Target, the flagellar assembly factor FliW from Eubacteriales: MVQVTTTRFGVLEAKEEDLIHFPLGMLAFEDLKEYLLLPVADNPVFYWLQAVQEPAVAFLLVDPFMVFPGYEVELNLLHNETLQADGPKQVVIYAVVTIPPSGVKDMTANLLGPVAVNLGAKKGLQLVLEGTRYTTRHSLFQPEKPQPAQAASRKEAGGCW
Starting binder, a nanobody: QVQLVESGGGLVQAGGSLRLSCGASGTIPNILETGWYRQASGKQRELVASIIFGVDTDYADSVKGRFTISRDNAKNTVYLQMNSLKPEDTAVYYCKAAVMRGSRRVDYWGQGTQVTVSS

Predicted structure:
């Protein structure tokens, strides 16, 4: 058992086999190589990726396919070698979420730099999807309301409920 | 439909304390945020305190150090402990839960509880 000190969750006890090794770390945190993946109990679409070595460092992750239906990620040979993956079915993709000061209504996902995890091999890798249309700031939610009268081409009968 | 119900409001002298409670009428899945907002007469509703993903708290500057938000996961209840109350804290206090439904955010609001702070 390993004790992991965190600022958000207190002291966690984890098995050594539950730790996930990121050989290259996360972008901007390359020296932090060991992580614990924690589900959010009240919201199973989200996870915390907690650094073992730094109590204050954790990344909020979301299942990007549940939020962005057209999202696509292709792993190349080098990605699979780093993840010790034989194919894509062994790899789970997450997107890093940023919550701005304005709150959860404006949170964004980094679809350009997703996090790939082989849960069986306990290897993780943050990708960079070069040459795609993705950015680091995709809104998880649509703006609450467009201005209704000025959007005449978008006049809809959908105001039910 | 889930209903949020606030309790614990009332009249209190300046310097006093109140504890607000917010319960839900059913299970609320996929919670993003729970929190407290307030609206004084003639003013816009403003954030008082929130808990994001059950762990990250945020407070309005005007209440930092005096108010504490907390959550009892076993009872699915959110509390606001209000200490050192001032007349400026007089408002209707609303409980909010924001949830994720697919790619949408859905907000649930309580009907509010009056807090009146007399000098």
């Amino acid at each position: 058992m390993v004790q992991v000190t965190t600022t958000r969750f207190g002291v966690l006890e984890a098995k050594e086999e539950d730790l996930i090794h990121f050989p290259l770390g996360m972008l901007a945190f390359e020296d932090l190589k060991e992580y614990l993946l924690l589900p959010v109990a009240d919201n199973p679409v989200f996870y915390w990726l907690q650094a073992v070595q730094e109590p204050a460092v954790a990344f909020l992750l979301v299942d990007p396919f549940m939020v962005f239906p057209g999202y696509e990620v292709e792993l190349n040979l080098l990605h699979n070698e780093t993840l010790q993956a034989d194919g894509p079915k062994q790899v789970v993709i997450y997107a890093v979420v940023t919550i701005p000061p304005s709150g959860v209504k404006d949170m964004t996902a980094n679809l350009l730099g997703p996090v790939a995890v082989n849960l069986g091999a306990k290897k993780g890798l943050q990708l960079v999807l070069e040459g795609t249309r993705y950015t680091t700031r995709h809104s998880l939610f649509q703006p609450e309301k467009p201005q209704p009268a000025q959007a005449a081409s978008r006049k809809e009968a959908g105001g039910c409920w | 439909q889930v209903q949020l119900v606030e309790s614990g409001g009332g009249l209190v002298q300046a310097g006093g304390s109140l504890r607000l409670s917010c319960g839900a009428s059913g299970t609320i899945p996929n919670i993003l945020e729970t929190g407290w907002y307030r609206q004084a007469s003639g003013k816009q509703r403003e954030l008082v305190a929130s808990i994001i993903f059950g762990v990250d708290t945020d407070y309005a500057d005007s209440v930092k150090g005096r108010f504490t938000i907390s959550r009892d996961n076993a009872k699915n209840t959110v509390y606001l402990q209000m200490n050192s109350l001032k007349p400026e804290d007089t408002a209707v206090y609303y409980c909010k839960a924001a949830v994720m439904r697919g790619s949408r955010r859905v907000d649930y609001w309580g009907q509010g509880t009056q807090v009146t702070v007399s000098s």

The structures described here are models, and whether a substitution strengthened, weakened or preserved binding was likewise worked out by computation, not measured. Residues are numbered sequentially along each chain as shown.

The site on FliW had a greasy center and a polar rim. Phe46, Trp48, Leu60, Met66, Val67, Ile99, Val104, Met107 and Phe141 offered nonpolar surface. Around them lay Arg8 and Lys105, both positively charged, Asp42 and Glu144, both negatively charged, and the loop from Val40 to Val45.

The starting nanobody met this surface with all three of its CDR loops. In CDR1, the backbones of Asn30 and Ile31 hydrogen-bonded to Asp42 and Asn43 of the target, Leu32 sat against Phe46 and Phe141, and Glu33 lay on Val104. In CDR2, Ile52 touched Val104, Phe53 reached Phe46, Leu60, Ile99 and Met107, Val55 covered Phe9 and Trp48, and Asp56 formed a salt bridge with Arg8. In CDR3, Met100 contacted Phe46, Val67 and Phe141, while Arg105 lay over Lys105 and Phe141. Framework residue Arg71 paired with Asp42. This design was the first parent.

## Round 1: I31V/S103N

Two binder loops changed. Ile31, in CDR1, held Asp42 and Asn43 through its backbone and also touched Asp42 with its side chain. Ser103, in CDR3, made only glancing contact with Val67, Leu140 and Phe141.

The binder bearing I31V/S103N was predicted to engage the target about as tightly as the parent did, so the parent stayed. Val31 kept every contact of Ile31, as might be expected of two similar nonpolar side chains. Asn103 gained a backbone-to-backbone hydrogen bond with Gln142 and lay against it, without a visible benefit overall.

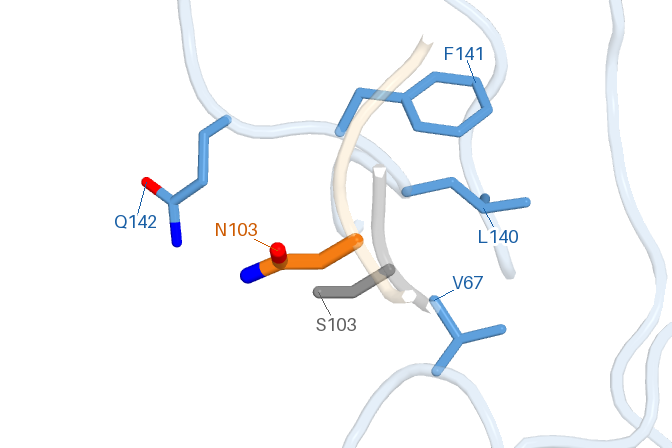
Binder substitution S103N near target residues Val67, Leu140, Phe141 and Gln142, with the old side chain in gray, the new one in orange and the target in blue. The close-ups each come from a single predicted structure, whose polar contacts are dashed; a bond that most other predictions lack is treated as absent in the text.

## Round 2: E33R/R104W

Glu33, in CDR1, rested on the target's Val104. Arg104, in CDR3, only grazed Phe141. The substitutions put a positive charge at the first position and a large aromatic ring at the second.

Here E33R/R104W was predicted to lower binding by a wide margin, and the parent was kept. The model gave no trustworthy placement for the variant, so there are no new contacts to interpret. One possible factor is that Arg33 would bring positive charge close to the target's Lys105, but the two changes were not separated.

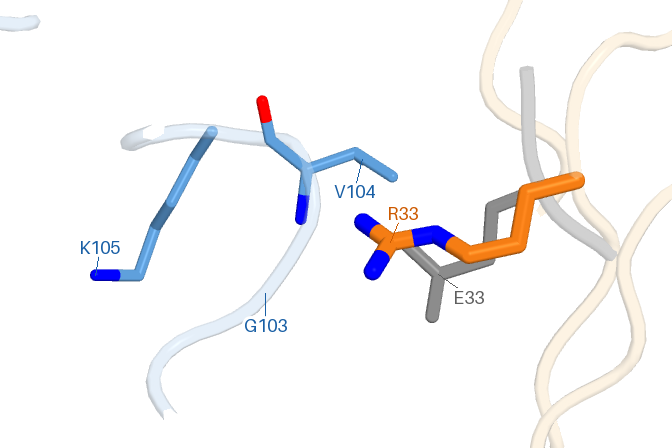
E33R laid onto the earlier design's pose, with target residues Gly103, Val104 and Lys105.

## Round 3: R105D

Arg105 of the binder, in CDR3, lay against Lys105 and Phe141 of the target. The substitution reversed its charge from positive to negative.

Probably, R105D left the binder binding the target more tightly, by a plain margin, and this variant became the new parent. Asp105 touched the same two residues. Elsewhere, Leu32 added contact with Val104, and the backbone of Ser103 hydrogen-bonded to that of Gln142. The likely reason is charge: Arg105 faced a like-charged lysine, whereas Asp105 faced an opposite one.

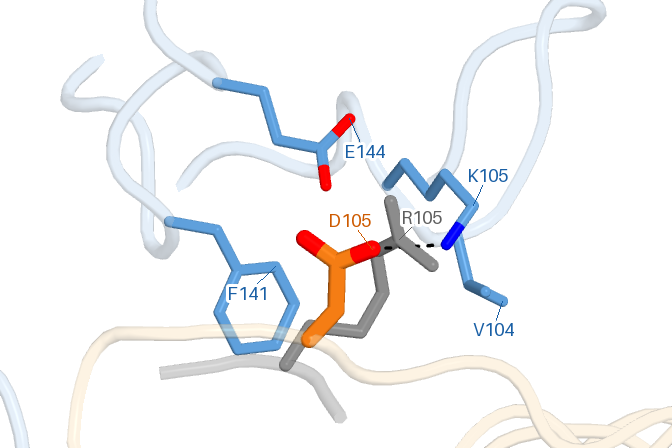
R105D in CDR3, with target residues Val104, Lys105, Phe141 and Glu144.

## Round 4: V55W

Val55, in CDR2, sat on Arg8, Phe9 and Trp48 of the target. Tryptophan would keep the position nonpolar while making it much larger.

Here was the takeaway for V55W: binding was predicted to deteriorate, and the parent was retained. Trp55 still touched Phe9 and Trp48 but lost Arg8. Its bulk may simply have been too much for a spot that valine already filled.

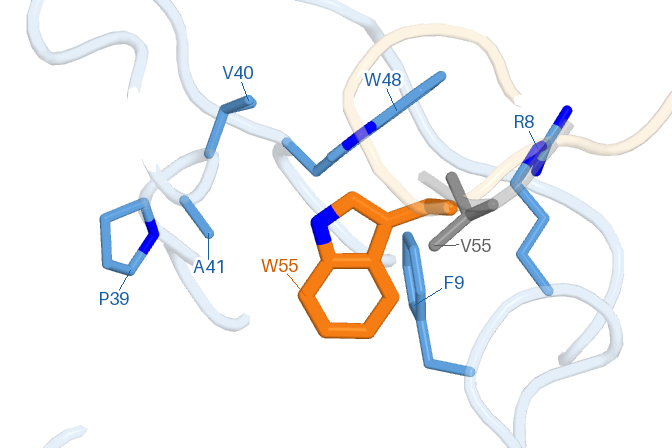
V55W in CDR2, with target residues Arg8, Phe9, Pro39, Val40, Ala41 and Trp48.

## Round 5: D105E/D107N

Asp105, now part of the parent, touched Lys105 and Phe141. Asp107, further along CDR3, had no steady contact with the target. One substitution lengthened an acidic side chain; the other removed a negative charge.

The complex formed by the target and the binder bearing D105E/D107N was likely little different from the parent's, so the parent did not change. Glu105 met the same two residues, and Asn107 still met none. Keeping the negative charge beside Lys105 probably mattered more than the extra length.

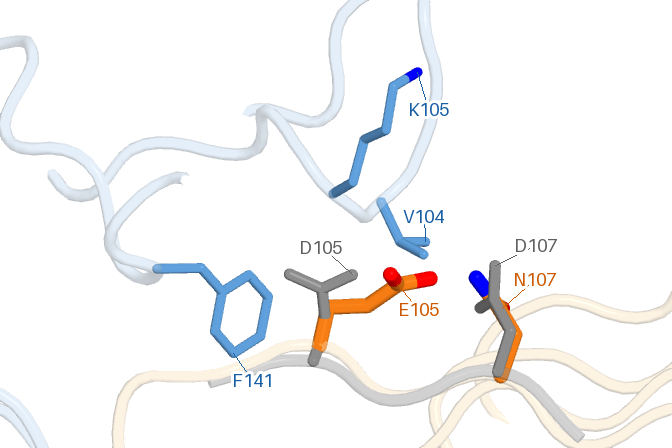
D105E and D107N in CDR3, with target residues Val104, Lys105 and Phe141.

## Round 6: N30H/L32P

Both substitutions fell in CDR1. The backbone of Asn30 hydrogen-bonded to Asp42 and Asn43, and Leu32 was buried against Phe46, Val104 and Phe141.

The binder bearing N30H/L32P was predicted to engage the target far less tightly than the parent did, and it was set aside. No dependable pose emerged, so its contacts cannot be read. Proline is smaller than leucine and restricts the backbone, which could have disturbed a loop that relies on both. The share owed to His30 is unknown.

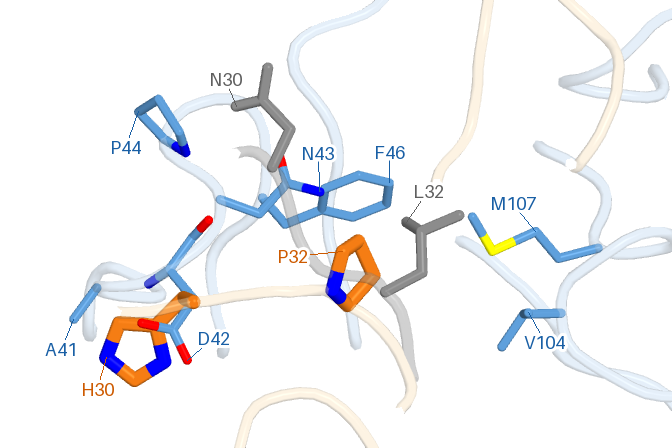
N30H and L32P laid onto the earlier design's pose, with target residues Ala41, Asp42, Asn43, Pro44, Phe46, Val104 and Met107.

## Round 7: D107E

Asp107 was changed again, this time by itself and to the longer acidic residue. It still had no steady partner on FliW.

Here D107E was predicted to keep binding about steady, and the parent carried on. Glu107 found no steady contact either. A side chain that preserves the charge and touches nothing has little obvious means of altering the interface.

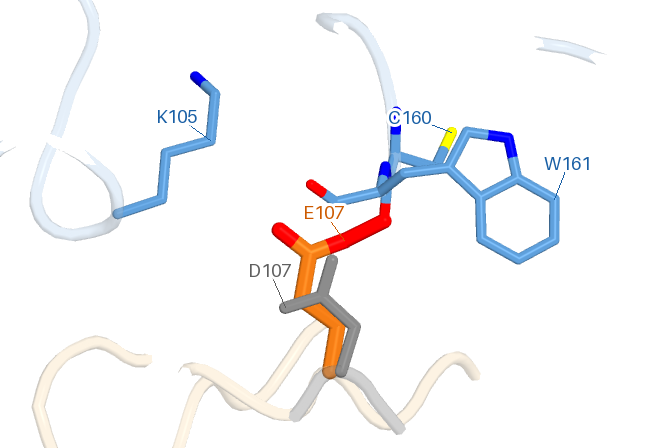
D107E in CDR3, with target residues Lys105, Cys160 and Trp161.

## Round 8: V99T/D105Y

Val99, in CDR3, made no steady contact with the target. Asp105 lay on Lys105 and Phe141, and the substitution exchanged its charge for an aromatic ring.

Probably, V99T/D105Y left the binder binding the target more tightly, again by a plain margin, and the pair was carried forward. Tyr105 kept the contacts with Lys105 and Phe141, Thr99 still touched nothing steadily, and Leu32 gained Met107. Tyrosine offers a broad aromatic surface to Phe141 without bringing back a positive charge beside Lys105. That makes it the likelier contributor, though Thr99 was not tested apart from it.

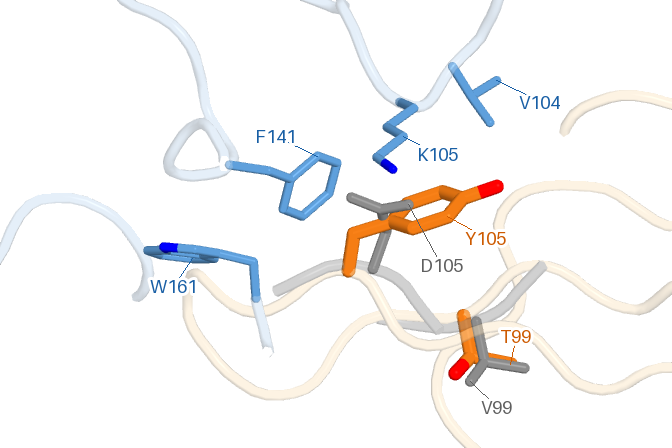
D105Y and V99T in CDR3, with target residues Val104, Lys105, Phe141 and Trp161.

## Round 9: N30L/D56L

Asn30 held Asp42 and Asn43 through its backbone, and Asp56, in CDR2, formed the salt bridge with Arg8. Both polar residues became leucine, putting that salt bridge at stake.

Here was the takeaway for N30L/D56L: binding was predicted to improve plainly, and the variant became the parent. Leu30 settled on Asn43, Pro44 and Val45, while Leu56 covered Arg8 and Trp48. Tyr105 also reached Val104. In exchange, Ile31 lost its backbone bond with Asp42, and Phe53 lost Ile99. The added nonpolar contact may have outweighed the lost polar interactions, but this round could not divide the gain between the two leucines.

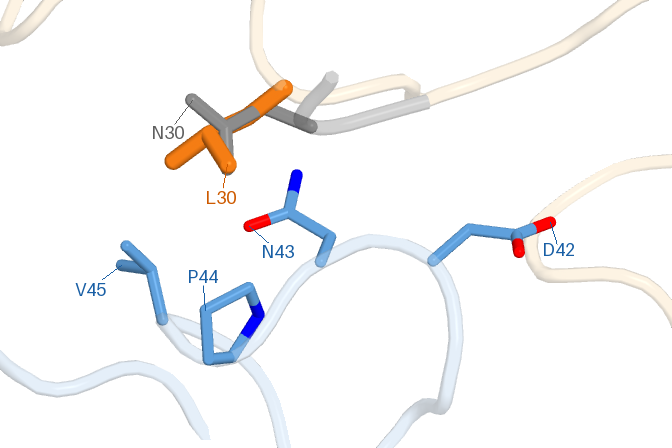
N30L in CDR1, with target residues Asp42, Asn43, Pro44 and Val45.

## Round 10: F53M/D107E

Phe53, in CDR2, contacted Val40, Phe46 and Leu60. Asp107 remained without a steady contact. The substitutions replaced an aromatic side chain with a flexible nonpolar one and repeated the acidic swap from Round 7.

The complex formed by the target and the binder bearing F53M/D107E was likely much the same as the parent's, and the parent stayed. Met53 gave up Val40 but touched Phe46, Trp48, Leu60 and Met107. Some CDR1 backbone bonds to Asp42 and Asn43 appeared, while Tyr105 lost Val104. Methionine is also large and nonpolar, which may be enough for this greasy patch.

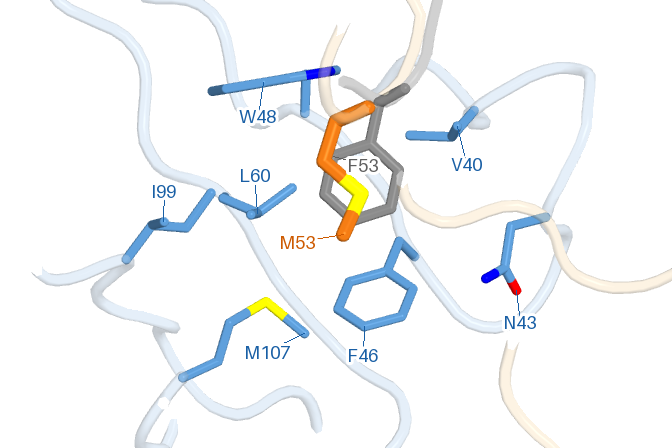
F53M in CDR2, with target residues Val40, Asn43, Phe46, Trp48, Leu60, Ile99 and Met107.

## Round 11: I52W/V106I

Ile52, in CDR2, rested on Val104. Val106, in CDR3, had no steady contact. Both positions stayed nonpolar but grew, the first by far the more.

The binder bearing I52W/V106I was predicted to engage the target less tightly than the parent did, so it was not adopted. Trp52 touched Ile99 as well as Val104, and CDR1 gained contacts with Asp42 and Asn43, but Leu32 lost Met107. The size of tryptophan may have strained the fit, although the contact list alone does not explain the loss.

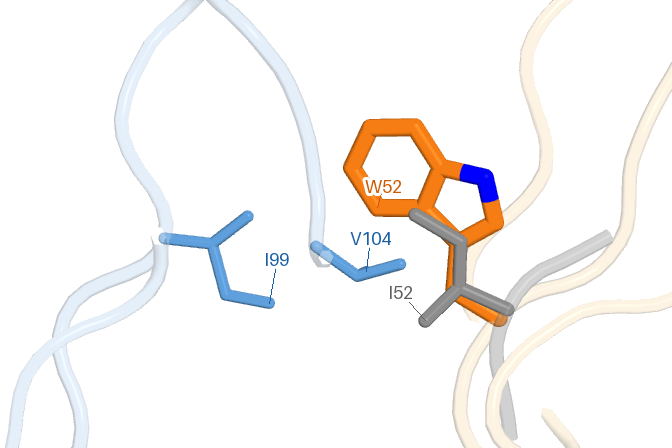
I52W in CDR2, with target residues Ile99 and Val104.

## Round 12: G54S/V106I

Gly54, at the tip of CDR2, had no steady contact with the target, and neither did Val106. Serine would add a small polar group, while V106I was tried again.

Here G54S/V106I was predicted to keep binding about steady, and the parent remained in place. Ser54 formed a hydrogen bond with Asp42, and Phe53 regained Ile99, but Leu32 lost Met107. A polar group must give up water to make such a bond, which may be why it brought no clear net gain.

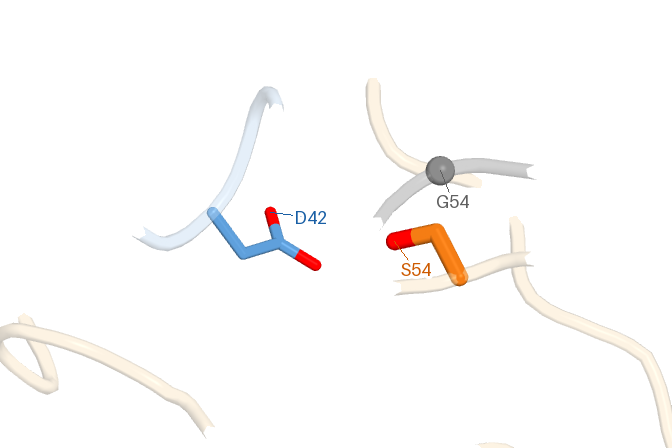
G54S in CDR2, with target residue Asp42.

## Round 13: V106I

Val106 was now changed alone, from one nonpolar side chain to a slightly larger one. It had no steady contact to lose.

Probably, V106I left the binder binding the target about as tightly, and the parent was unchanged. Ile106 also made no steady contact. Ile31 regained its bond and side-chain contact with Asp42, while Leu32 lost Met107. The modest change in size, away from the target, fits the small effect.

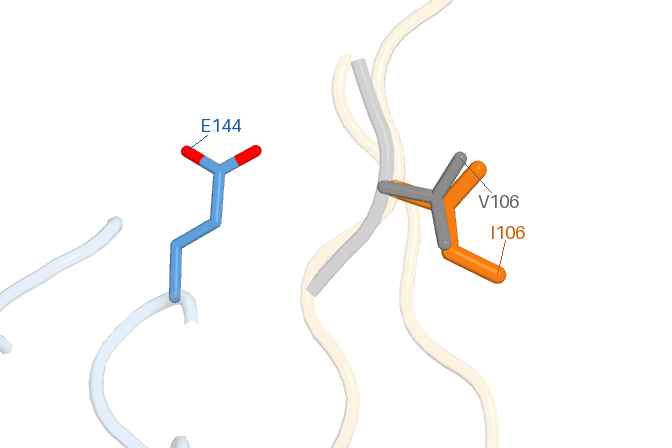
V106I in CDR3, with target residue Glu144.

## Round 14: I52W

Ile52, on Val104, was replaced by tryptophan once more, this time with Val106 left as it was.

Here was the takeaway for I52W: binding was predicted to deteriorate sharply, and the parent held. Trp52 touched Ile99 but no longer Val104. Leu32 lost Met107 and Glu33 lost Val104, although Phe53 gained Trp48. Too much bulk at position 52 is a reasonable inference from both tryptophan variants. Why the drop was larger here than in Round 11 is not clear from the contacts.

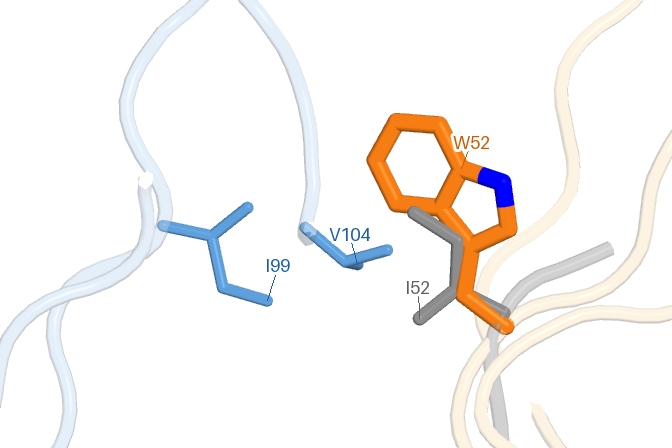
I52W without a companion substitution, with target residues Ile99 and Val104.

## Round 15: V55R/M100W

Val55 covered Phe9 and Trp48, and Met100, in CDR3, lay on Phe46 and Phe141. One substitution introduced a positive charge, the other a large aromatic ring.

The complex formed by the target and the binder bearing V55R/M100W was likely much looser than the parent's, and the parent was kept. The whole pose shifted. Arg55 kept only Phe9, and although Trp100 reached Val45, Phe46, Val67 and Phe141, Leu32 lost Met107 and Glu33 lost Val104. Placing a charge on a nonpolar patch, with Arg8 nearby, may have contributed, but the effect of Trp100 cannot be separated from it.

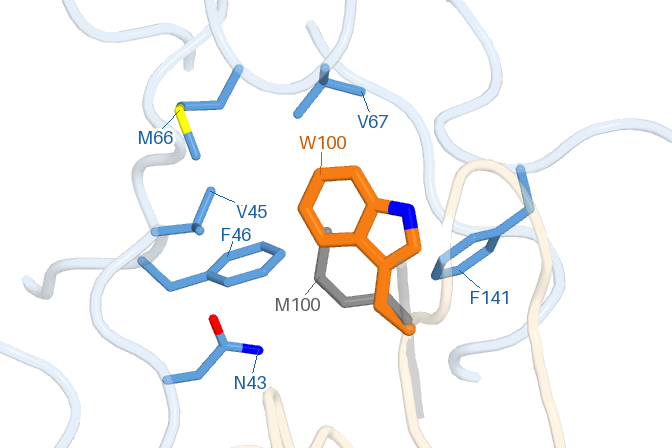
M100W in CDR3, with target residues Asn43, Val45, Phe46, Met66, Val67 and Phe141.

## Round 16: L30N/V106I

Leu30, which lay on Asn43, Pro44 and Val45, was returned to the original asparagine. Val106 again became isoleucine.

The binder bearing L30N/V106I was predicted to engage the target about as tightly as the parent did, so the parent stood. Asn30 recovered its backbone bonds to Asp42 and Asn43 but gave up the leucine's contacts, and Tyr105 lost Val104. One kind of contact seems to have roughly replaced the other.

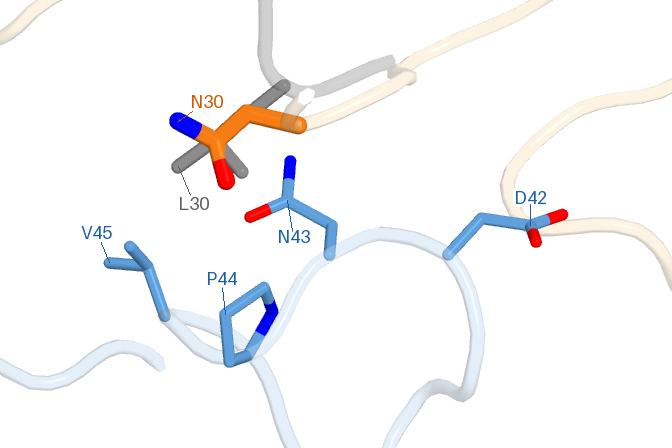
L30N in CDR1, with target residues Asp42, Asn43, Pro44 and Val45.

## The best design

The parent from Round 9 remained the best. It differed from the starting nanobody by N30L, D56L, V99T and R105Y, and was predicted to bind far more tightly.

Final binder: QVQLVESGGGLVQAGGSLRLSCGASGTIPLILETGWYRQASGKQRELVASIIFGVLTDYADSVKGRFTISRDNAKNTVYLQMNSLKPEDTAVYYCKAATMRGSRYVDYWGQGTQVTVSS

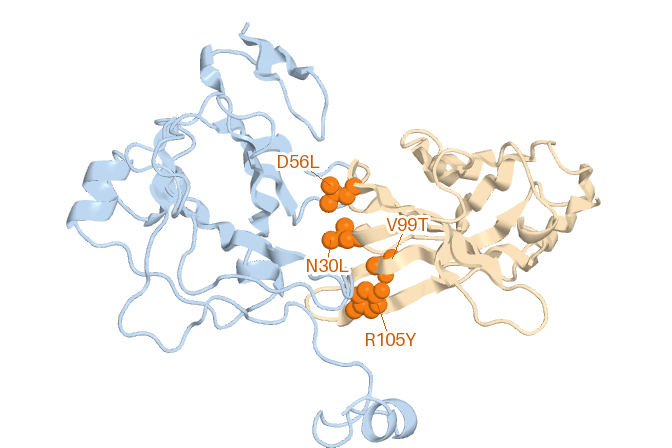
The whole final complex, with the target in pale blue, the binder in pale orange and the side chains that differ from the start as orange spheres.

## What this target wants from a binder

The predictions favor a nonpolar core matched to the greasy center of FliW. Leu32 spans Phe46, Val104, Met107 and Phe141, Phe53 covers Val40, Phe46 and Leu60, and Met100 sits on Phe46 and Phe141. Position 53 also accepted methionine. Proline at 32 and tryptophan at 100 appeared only in poor pairs, so neither can be blamed alone.

Positions 52 and 55 favor medium-sized nonpolar side chains such as isoleucine and valine. Tryptophan was predicted to hurt at both, and arginine at 55 belonged to a much weaker pair.

Position 105 should avoid positive charge beside the target's Lys105. Asp was predicted to be better than Arg, Glu looked equivalent to Asp, and Tyr, introduced with V99T, looked better still.

At position 30, leucine and asparagine looked interchangeable, so the Round 9 gain may owe more to Leu56 over Arg8 and Trp48. That remains tentative, because D56L was never tested alone. Glu33 is best left in place, since its only replacement came in a much weaker pair. Arg71, whose salt bridge with Asp42 was present at the start and in the best design, was never varied but is sensible to keep.

Positions 106 and 107, which lacked steady contacts, offered little leverage. Effort is better spent on the side chains that meet the nonpolar center and on the charges around its rim.